How does a binder grip a surface where oily and charged groups lie side by side? This site on a Shewanella histidine kinase sets aromatic and aliphatic side chains among lysines, acids and polar loops. Covering the nonpolar groups releases water, but any polar group buried along with them needs a new partner.

Target sequence: MDKAKILVIDDDPVCTGVLLAILGDDYEVASANSGSGAIEVLTAMRPNLILLDITMPNINGYQVIKHLKSDNSTATIPVIVISSLVEESDKEFALKLGADDYLTKPIQPNAIQAMLDQYLAA

The starting binder, a 117-residue nanobody: QWQLVESGGGLVQAGGSLRLSCTASGFPVSDLMMGWYRQTAGNEREWVAFIFSDGDTEYADSVKGRFTISRDNAKNTVYLQMNSLKPEDTAVYYCAAIDLARGTRSWGQGTPVTVSS

This is the structural model for those sequences.
């Protein structure tokens, strides 16, 4: 049986490396280090879930959410936001733009595993 | 040192208008995501409007069509034009500067707005 495919969109190689270490044994993990790079990857593959860090210096992660949810080819893929912005209003704003859920940094392995179990349980 | 100073709040009758200003020092407002939040007693702060560095805007559903966020880069100032005010808009309004690259946020001191019926 094939492993679920996770696309990680984050320009911080430390965060990408942590996520690969947590997830790489159980999932197929691909990465993109920019919003535009992520759009290109999505033309070539379809992940089962996207982990998106909204704190990227070259592109606003909120605008990446809006793009993913406005395009019918990607709009149904679950998007989980990862962010160091920790207030409830930050989560509310991400959800307004179309994110499916929100995790705060630092990433806790149990929290991300529970999130993936929830959104990949089909 | 980053500072945000709000002004323009006050008491206004329902149906009236106010314009809030937020003048920044220490950074250009065009470089960051800027926004307005509001807070009523006993509740968490809620977002009201954002303007992104590229000029794109977002509004909470409760204010859409009545409030307009804008900025004047020469004055290093962000505005919230509030029209058709309702008693439900009564709150302390806070300006915020959001550095998405670092995942940090700076707040102003708040400016109270009271809308009487």
């Amino acid at each position: 049986m094939d492993k679920a495919k996770i696309l990680v969109i984050d320009d911080d190689p430390v965060c990408t490396g942590v996520l690969l270490a947590i997830l790489g044994d159980d999932y197929e993990v691909a990465s993109a280090n920019s919003g535009s790079g992520a759009i290109e990857v999505l033309t070539a593959m379809r992940p089962n879930l996207i982990l998106l860090d909204i704190t990227m210096p070259n592109i606003n992660g909120y605008q990446v959410i809006k793009h993913l949810k406005s395009d019918n080819s990607t709009a149904t893929i679950p998007v989980i936001v990862i962010s160091s912005l920790v207030e409830e209003s930050d989560k509310e704003f991400a959800l307004k733009l179309g994110a499916d859920d929100y995790l705060t940094k630092p990433i806790q392995p149990n929290a991300i595993q529970a999130m993936l179990d929830q959104y990949l349980a089909a | 040192q980053w500072q945000l100073v709000e002004s323009g709040g006050g008491l206004v009758q329902a149906g009236g208008s106010l314009r809030l200003s937020c003048t920044a020092s220490g950074f250009p407002v065009s470089d960051l995501m800027m926004g307005w939040y509001r807070q009523t007693a006993g509740n968490e702060r809620e977002w009201v409007a954002f303007i992104f560095s590229d000029g794109d805007t977002e509004y909470a559903d409760s204010v859409k069509g009545r409030f307009t966020i804008s900025r004047d880069n020469a004055k290093n100032t962000v505005y919230l034009q509030m029209n058709s005010l309702k008693p439900e808009d009564t709150a302390v309004y806070y300006c915020a500067a959001i550095d998405l690259a670092r995942g940090t946020r700076s707040w102003g001191q708040g400016t109270p707005v009271t809308v009487s019926s």

All structures and outcomes here come from computation, not from measurement. Numbering runs sequentially along each chain rather than by an antibody scheme, and residues belong to the binder unless marked as the target's. Each design is made from the current lead, initially the starting nanobody, and replaces it only by ranking higher.

## Design 1: position 105

Arg105 in CDR3 forms salt bridges with target Glu87 and Asp90. What does phenylalanine in its place do?

Result: The design ranks far lower, with no reliable bound structure. A neutral ring probably cannot replace the charge that pairs with these acids.

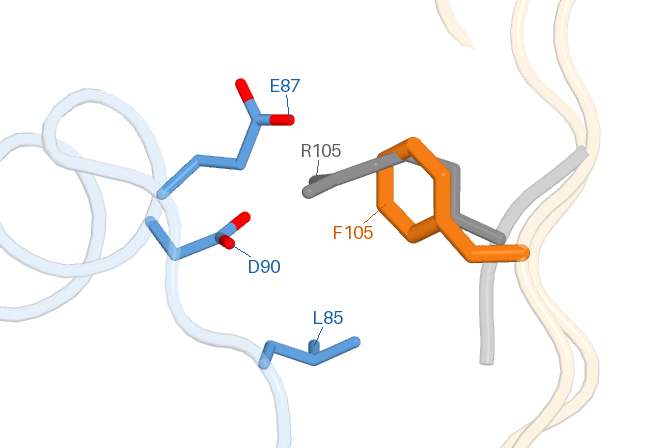
Phenylalanine (new, orange) in place of Arg105 (old, gray), overlaid on the earlier pose, with target Leu85, Glu87 and Asp90 (blue). Only one of the repeated predictions is pictured each time, with dashes for its possible hydrogen bonds; the text counts only contacts that most of the models share.

## Design 2: positions 28 and 33

In CDR1, Pro28 has no steady target contact, while Met33 rests against target Tyr62 and Phe93. How do threonine in place of Pro28 and lysine in place of Met33 fare?

Result: Predicted affinity decreases sharply, and the binder's placement becomes uncertain. Burying a charge against the rings may be costly, though neither substitution is tested alone.

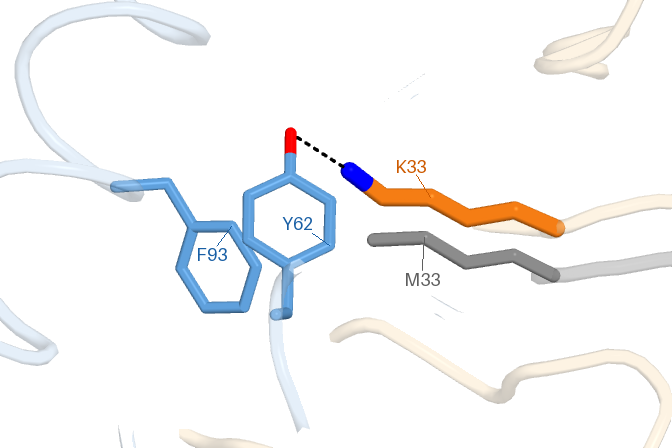
Lysine in place of Met33, with target Tyr62 and Phe93.

## Design 3: position 103

Gly103 in CDR3 grazes target Thr55, Ser84 and Leu85. What about serine in its place?

Result: The calculation strongly disfavors it and settles on no binding mode, leaving no contacts to explain why.

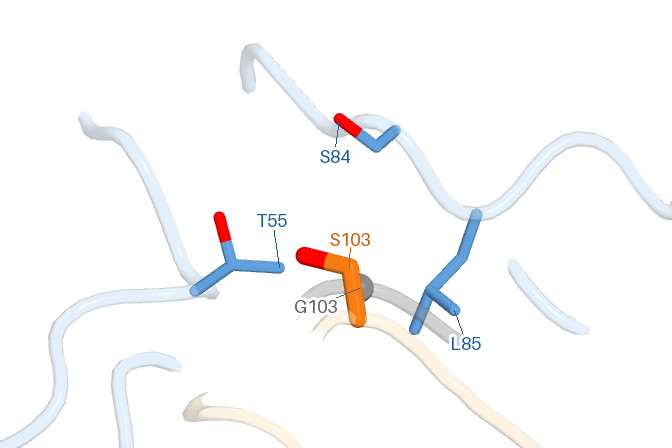
Serine in place of Gly103, with target Thr55, Ser84 and Leu85.

## Design 4: positions 54 and 98

Asp54 in CDR2 hydrogen-bonds to target Gln63, and Ile98 in CDR3 brushes target Leu85. What follows from tyrosine in place of Asp54 and valine in place of Ile98?

Result: The design is predicted to bind much more weakly, without a dependable pose. A lost hydrogen bond, reduced packing or both could be responsible.

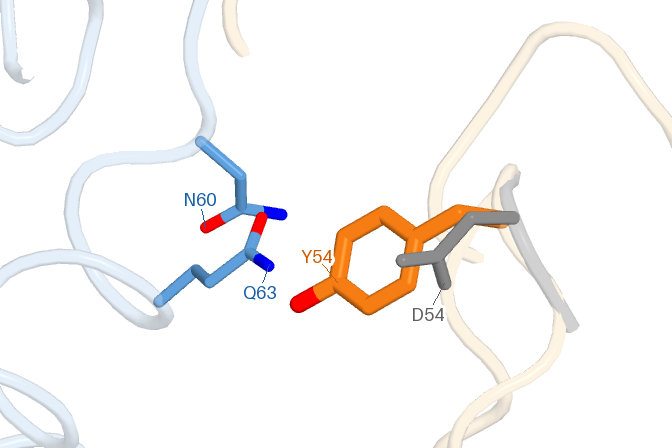
Tyrosine in place of Asp54, with target Asn60 and Gln63.

## Design 5: position 100

Leu100 in CDR3 lies against target Asn60 and Tyr62. How does its isomer, isoleucine, compare?

Result: It ranks far lower, and no convincing complex emerges. Hydrophobicity hardly changes, so shape probably matters here.

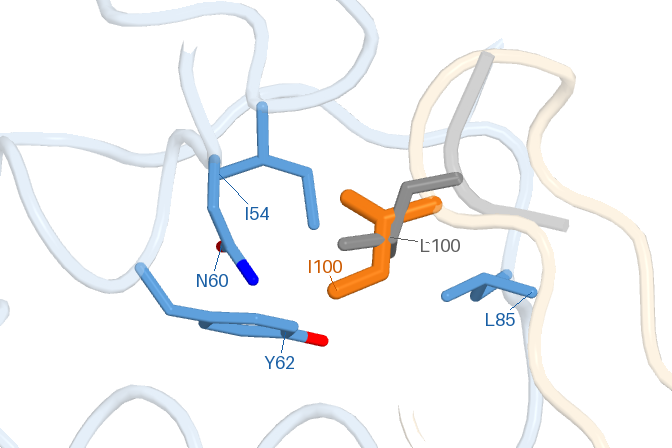
Isoleucine in place of Leu100, with target Ile54, Asn60, Tyr62 and Leu85.

## Design 6: positions 50 and 59

In CDR2, Phe50 meets target Phe93, and Tyr59 just reaches target Lys96. What happens with tryptophan in place of Phe50 and proline in place of Tyr59?

Result: The pair is predicted to be highly deleterious, leaving the pose unresolved. Tryptophan may crowd the interface, or proline may distort the binder's strand.

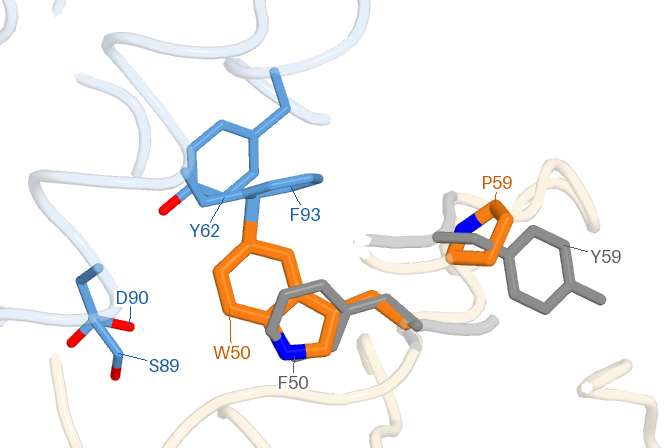
Tryptophan and proline in place of Phe50 and Tyr59, with target Tyr62, Ser89, Asp90 and Phe93.

## Design 7: position 52

Phe52 in CDR2 contacts target Asn60, Tyr62 and Phe93. What does asparagine in its place do?

Result: Predicted affinity decreases steeply, and the binder cannot be placed reliably. A small amide likely cannot cover the target's rings as phenylalanine does.

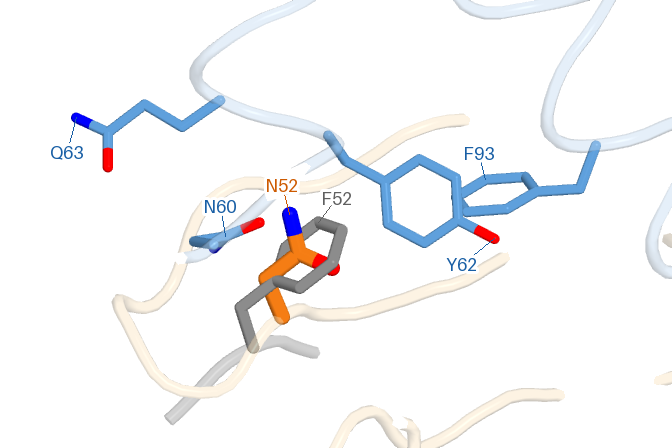
Asparagine in place of Phe52, with target Asn60, Tyr62, Gln63 and Phe93.

## Design 8: positions 57 and 100

Thr57 in CDR2 has no steady target contact, while Leu100 touches target Asn60 and Tyr62. What about leucine in place of Thr57 and proline in place of Leu100?

Result: The design ranks far higher and becomes the current lead. Leu57 still lacks a steady contact, while Pro100 nestles against target Met56 and Pro57, the latter no longer touched by Ala101. Tyr37 gains a hydrogen bond to target Asp90, Trp47 a backbone hydrogen bond to target Ser89, and Phe52 contact with target Gln63. Proline may stiffen CDR3 in a suitable shape, but the two substitutions cannot be credited separately.

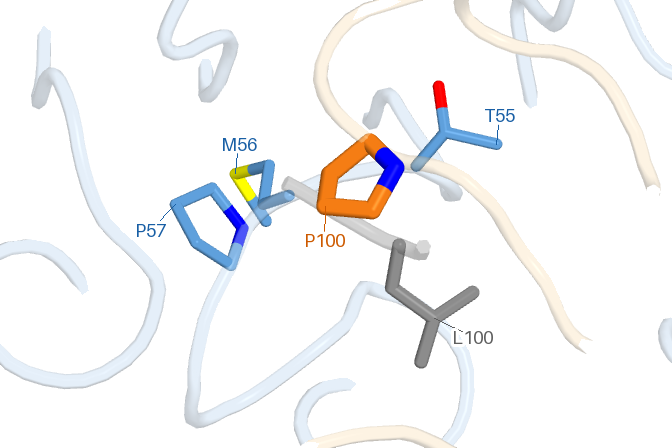
Proline in place of Leu100, the old binder overlaid on the new pose, with target Thr55, Met56 and Pro57.

## Design 9: position 52

Phe52 now sits against target Tyr62, Gln63 and Phe93. How does tyrosine in its place fare?

Result: It is strongly disfavored by the calculation, which yields no trustworthy complex. The added hydroxyl may lack room or a partner.

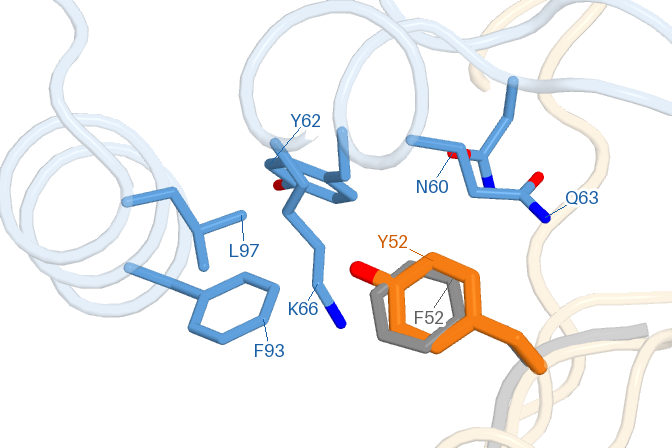
Tyrosine in place of Phe52, overlaid on the earlier pose, with target Tyr62, Gln63, Lys66 and Phe93.

## Design 10: position 103

Gly103 now makes a backbone hydrogen bond to target Ser84. What does histidine in its place do?

Result: The design is predicted to bind more tightly and becomes the current lead. His103 keeps that bond and adds hydrogen bonds to the side chain and backbone of target Thr55. Its ring may reach partners that serine cannot, although serine was tried in a different lead.

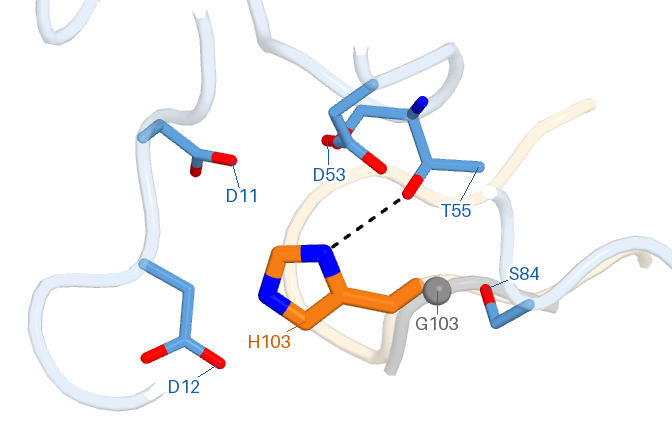
Histidine in place of Gly103, with target Asp11, Asp12, Asp53, Thr55 and Ser84.

## Design 11: positions 52 and 58

Phe52 touches target Tyr62, Gln63 and Phe93; Glu58, also in CDR2, pairs with target Lys66 and leans on target Phe93. What follows from asparagine in place of Phe52 and methionine in place of Glu58?

Result: The design ranks far lower. Asn52 and Ser53 hydrogen-bond to target Asn60, and Met58 contacts target Phe93 and Leu97, but the salt bridge disappears, as do the hydrogen bonds from Tyr37 and Trp47. The new contacts apparently cannot repay the combined losses.

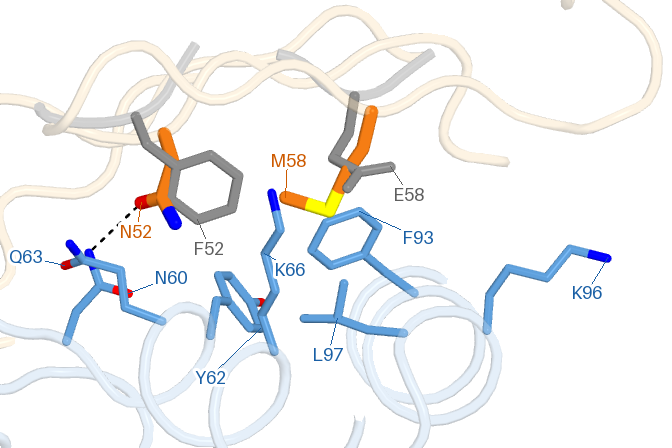
Asparagine and methionine in place of Phe52 and Glu58, with target Asn60, Tyr62, Lys66, Phe93 and Leu97.

## Design 12: position 32

Leu32 in CDR1 makes no consistent contact with the target. What about tyrosine in its place?

Result: The substitution is predicted to be beneficial and joins the current lead. Tyr32 has no steady contact either, and Met33 loses touch with target Phe93, so the contacts do not explain the gain.

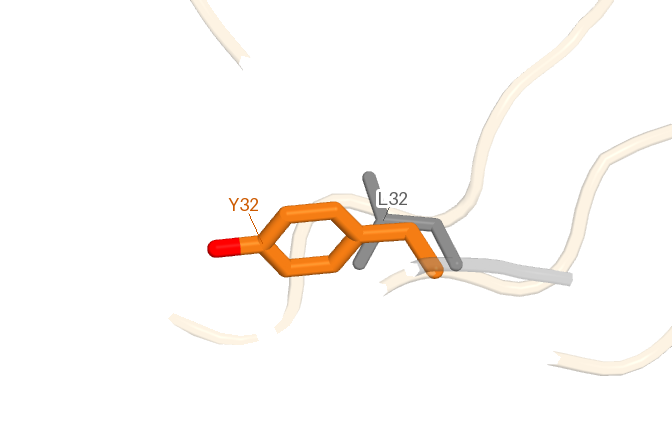
Tyrosine in place of Leu32, with no target residue close enough to draw.

## Design 13: positions 53 and 105

Ser53 in CDR2 skims target Asn58 and Gln63; Arg105 now lies on target Leu85 and pairs with target Asp90. How do glycine in place of Ser53 and lysine in place of Arg105 fare?

Result: Together they are predicted to be about neutral and are not kept. Gly53 has no steady contact, while Lys105 touches target Leu85 and bridges to target Glu87 and Asp90. The Tyr37 and Trp47 hydrogen bonds are lost, so gains and losses may cancel.

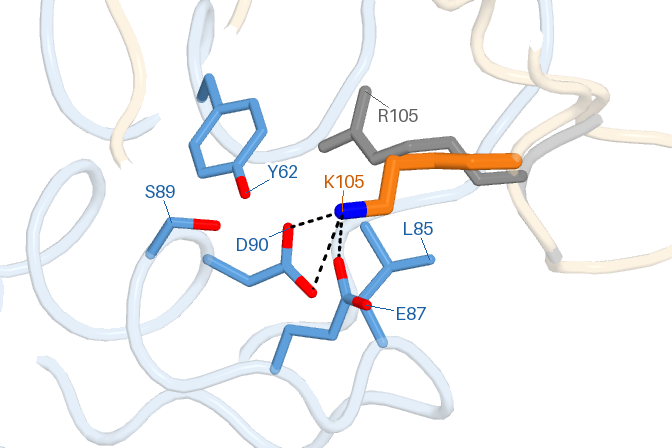
Lysine in place of Arg105, with target Leu85, Glu87 and Asp90.

## Design 14: position 105

What does isoleucine do in place of Arg105, which contacts target Leu85 and Asp90?

Result: Predicted affinity decreases greatly, with no well-defined pose. As with phenylalanine, the missing positive charge is the likely cause.

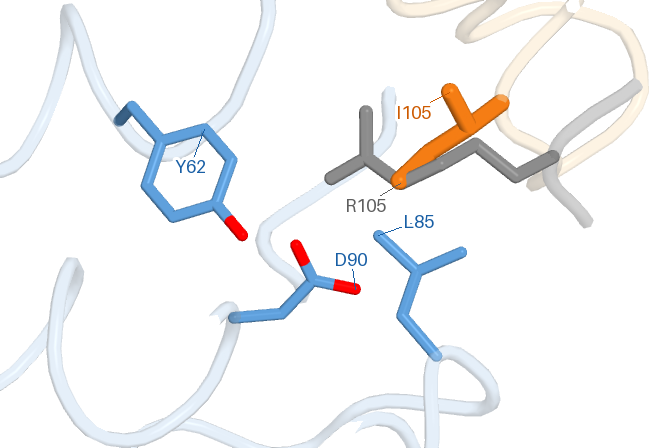
Isoleucine in place of Arg105, with target Tyr62, Leu85 and Asp90.

## Design 15: position 59

Tyr59 lightly touches target Lys96. How does asparagine in its place compare?

Result: It ranks about the same, and the current lead stays. Asn59 makes the same glancing contact, suggesting that the ring contributes little.

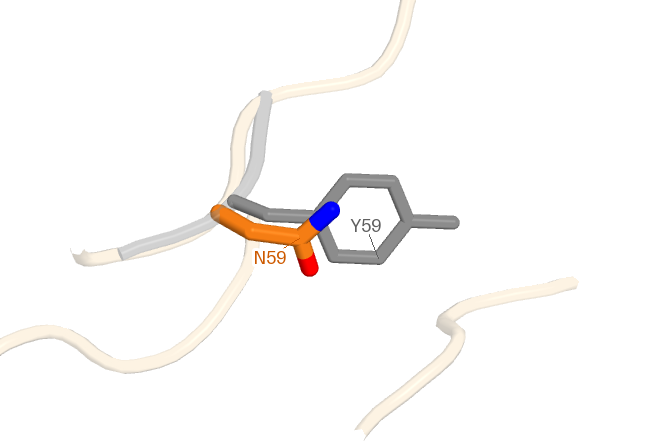
Asparagine in place of Tyr59, with no target residue close enough to draw.

## Design 16: position 53

Ser53 only grazes target Asn58 and Gln63. What happens with threonine in its place?

Result: The design is predicted to bind more weakly, although Thr53 hydrogen-bonds to target Gln63. The contacts do not account for the decline.

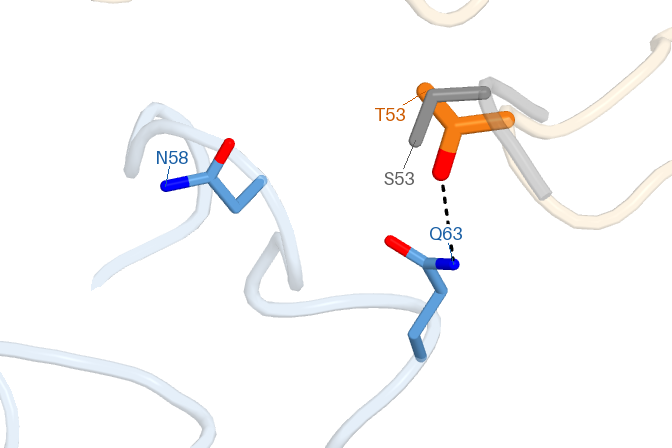
Threonine in place of Ser53, with target Asn58 and Gln63.

## Design 17: position 103

His103 hydrogen-bonds to target Thr55 and, through the backbone, to target Ser84. What does glycine in its place do?

Result: The reversion ranks far lower. Gly103 merely brushes target Thr55, Ser84 and Leu85, supporting the inference that histidine's hydrogen bonds anchor this loop.

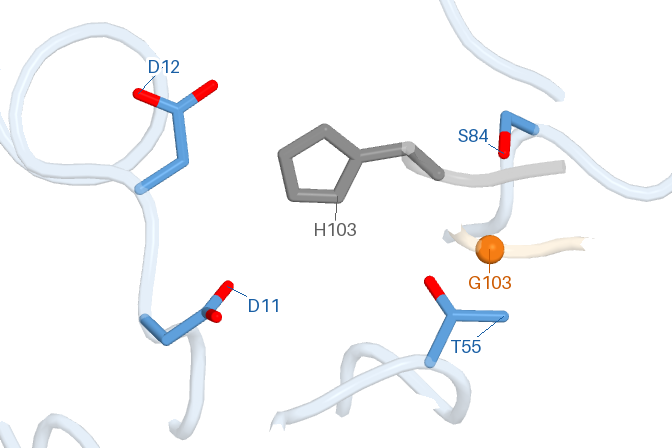
Glycine in place of His103, with target Asp11, Asp12, Thr55 and Ser84.

## Design 18: position 58

Glu58 forms a salt bridge with target Lys66 and rests on target Phe93. What about valine in its place?

Result: The substitution is predicted to be strongly deleterious. Val58 still touches target Phe93, but the salt bridge and the Trp47 hydrogen bond are gone. Nonpolar contact alone seems insufficient here.

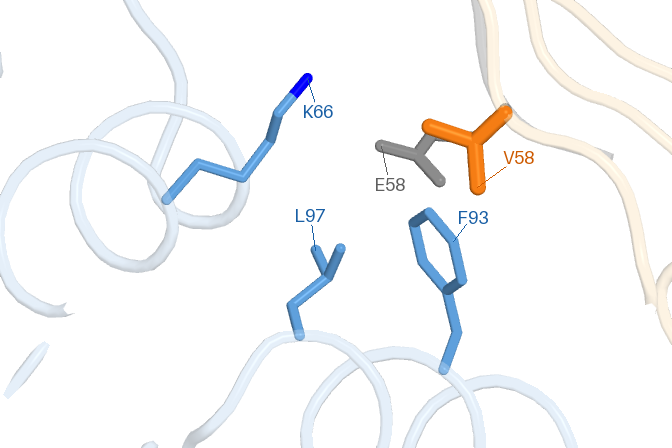
Valine in place of Glu58, with target Lys66, Phe93 and Leu97.

## What does this target want from a binder?

The best overall is design 12, which carries Tyr32, Leu57, Pro100 and His103. It ranks far higher than the start and has a confidently predicted interface.

Its sequence: QWQLVESGGGLVQAGGSLRLSCTASGFPVSDYMMGWYRQTAGNEREWVAFIFSDGDLEYADSVKGRFTISRDNAKNTVYLQMNSLKPEDTAVYYCAAIDPARHTRSWGQGTPVTVSS

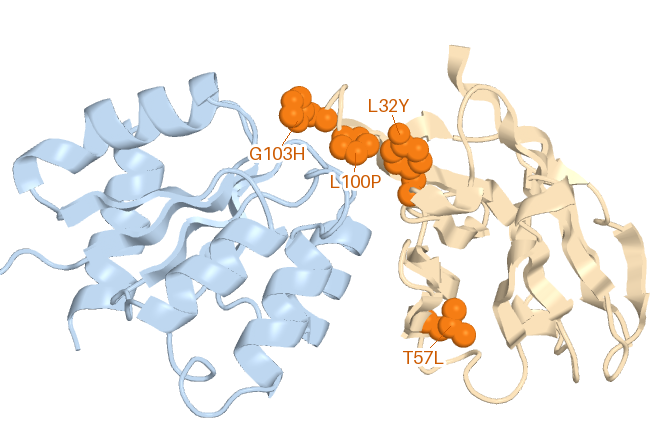
The final complex, with the target pale blue, the binder pale orange and side chains that differ from the start as orange spheres.

The predictions favor a nonpolar center, with Met33, Trp47, Phe50, Phe52 and Ile98 covering target Tyr62 and Phe93. At position 52 they prefer phenylalanine to both tyrosine and asparagine.

Around that center they favor complementary charges: Asp56 and Glu58 facing target Lys66, Asp61 facing target Lys96, and a long cation at position 105 facing target Asp90. Arginine serves there, and lysine may too, though it appears only alongside another substitution.

In CDR3 they favor histidine at 103, hydrogen-bonded to target Thr55. Proline at 100, against target Met56 and Pro57, is favored together with Leu57. Tyrosine at 32 is also favored, without any evident contact.

The calculations argue against removing the charge at 58 or 105, adding polarity at 52, or assuming that a similar side chain is safe, as isoleucine at 100 and threonine at 53 illustrate.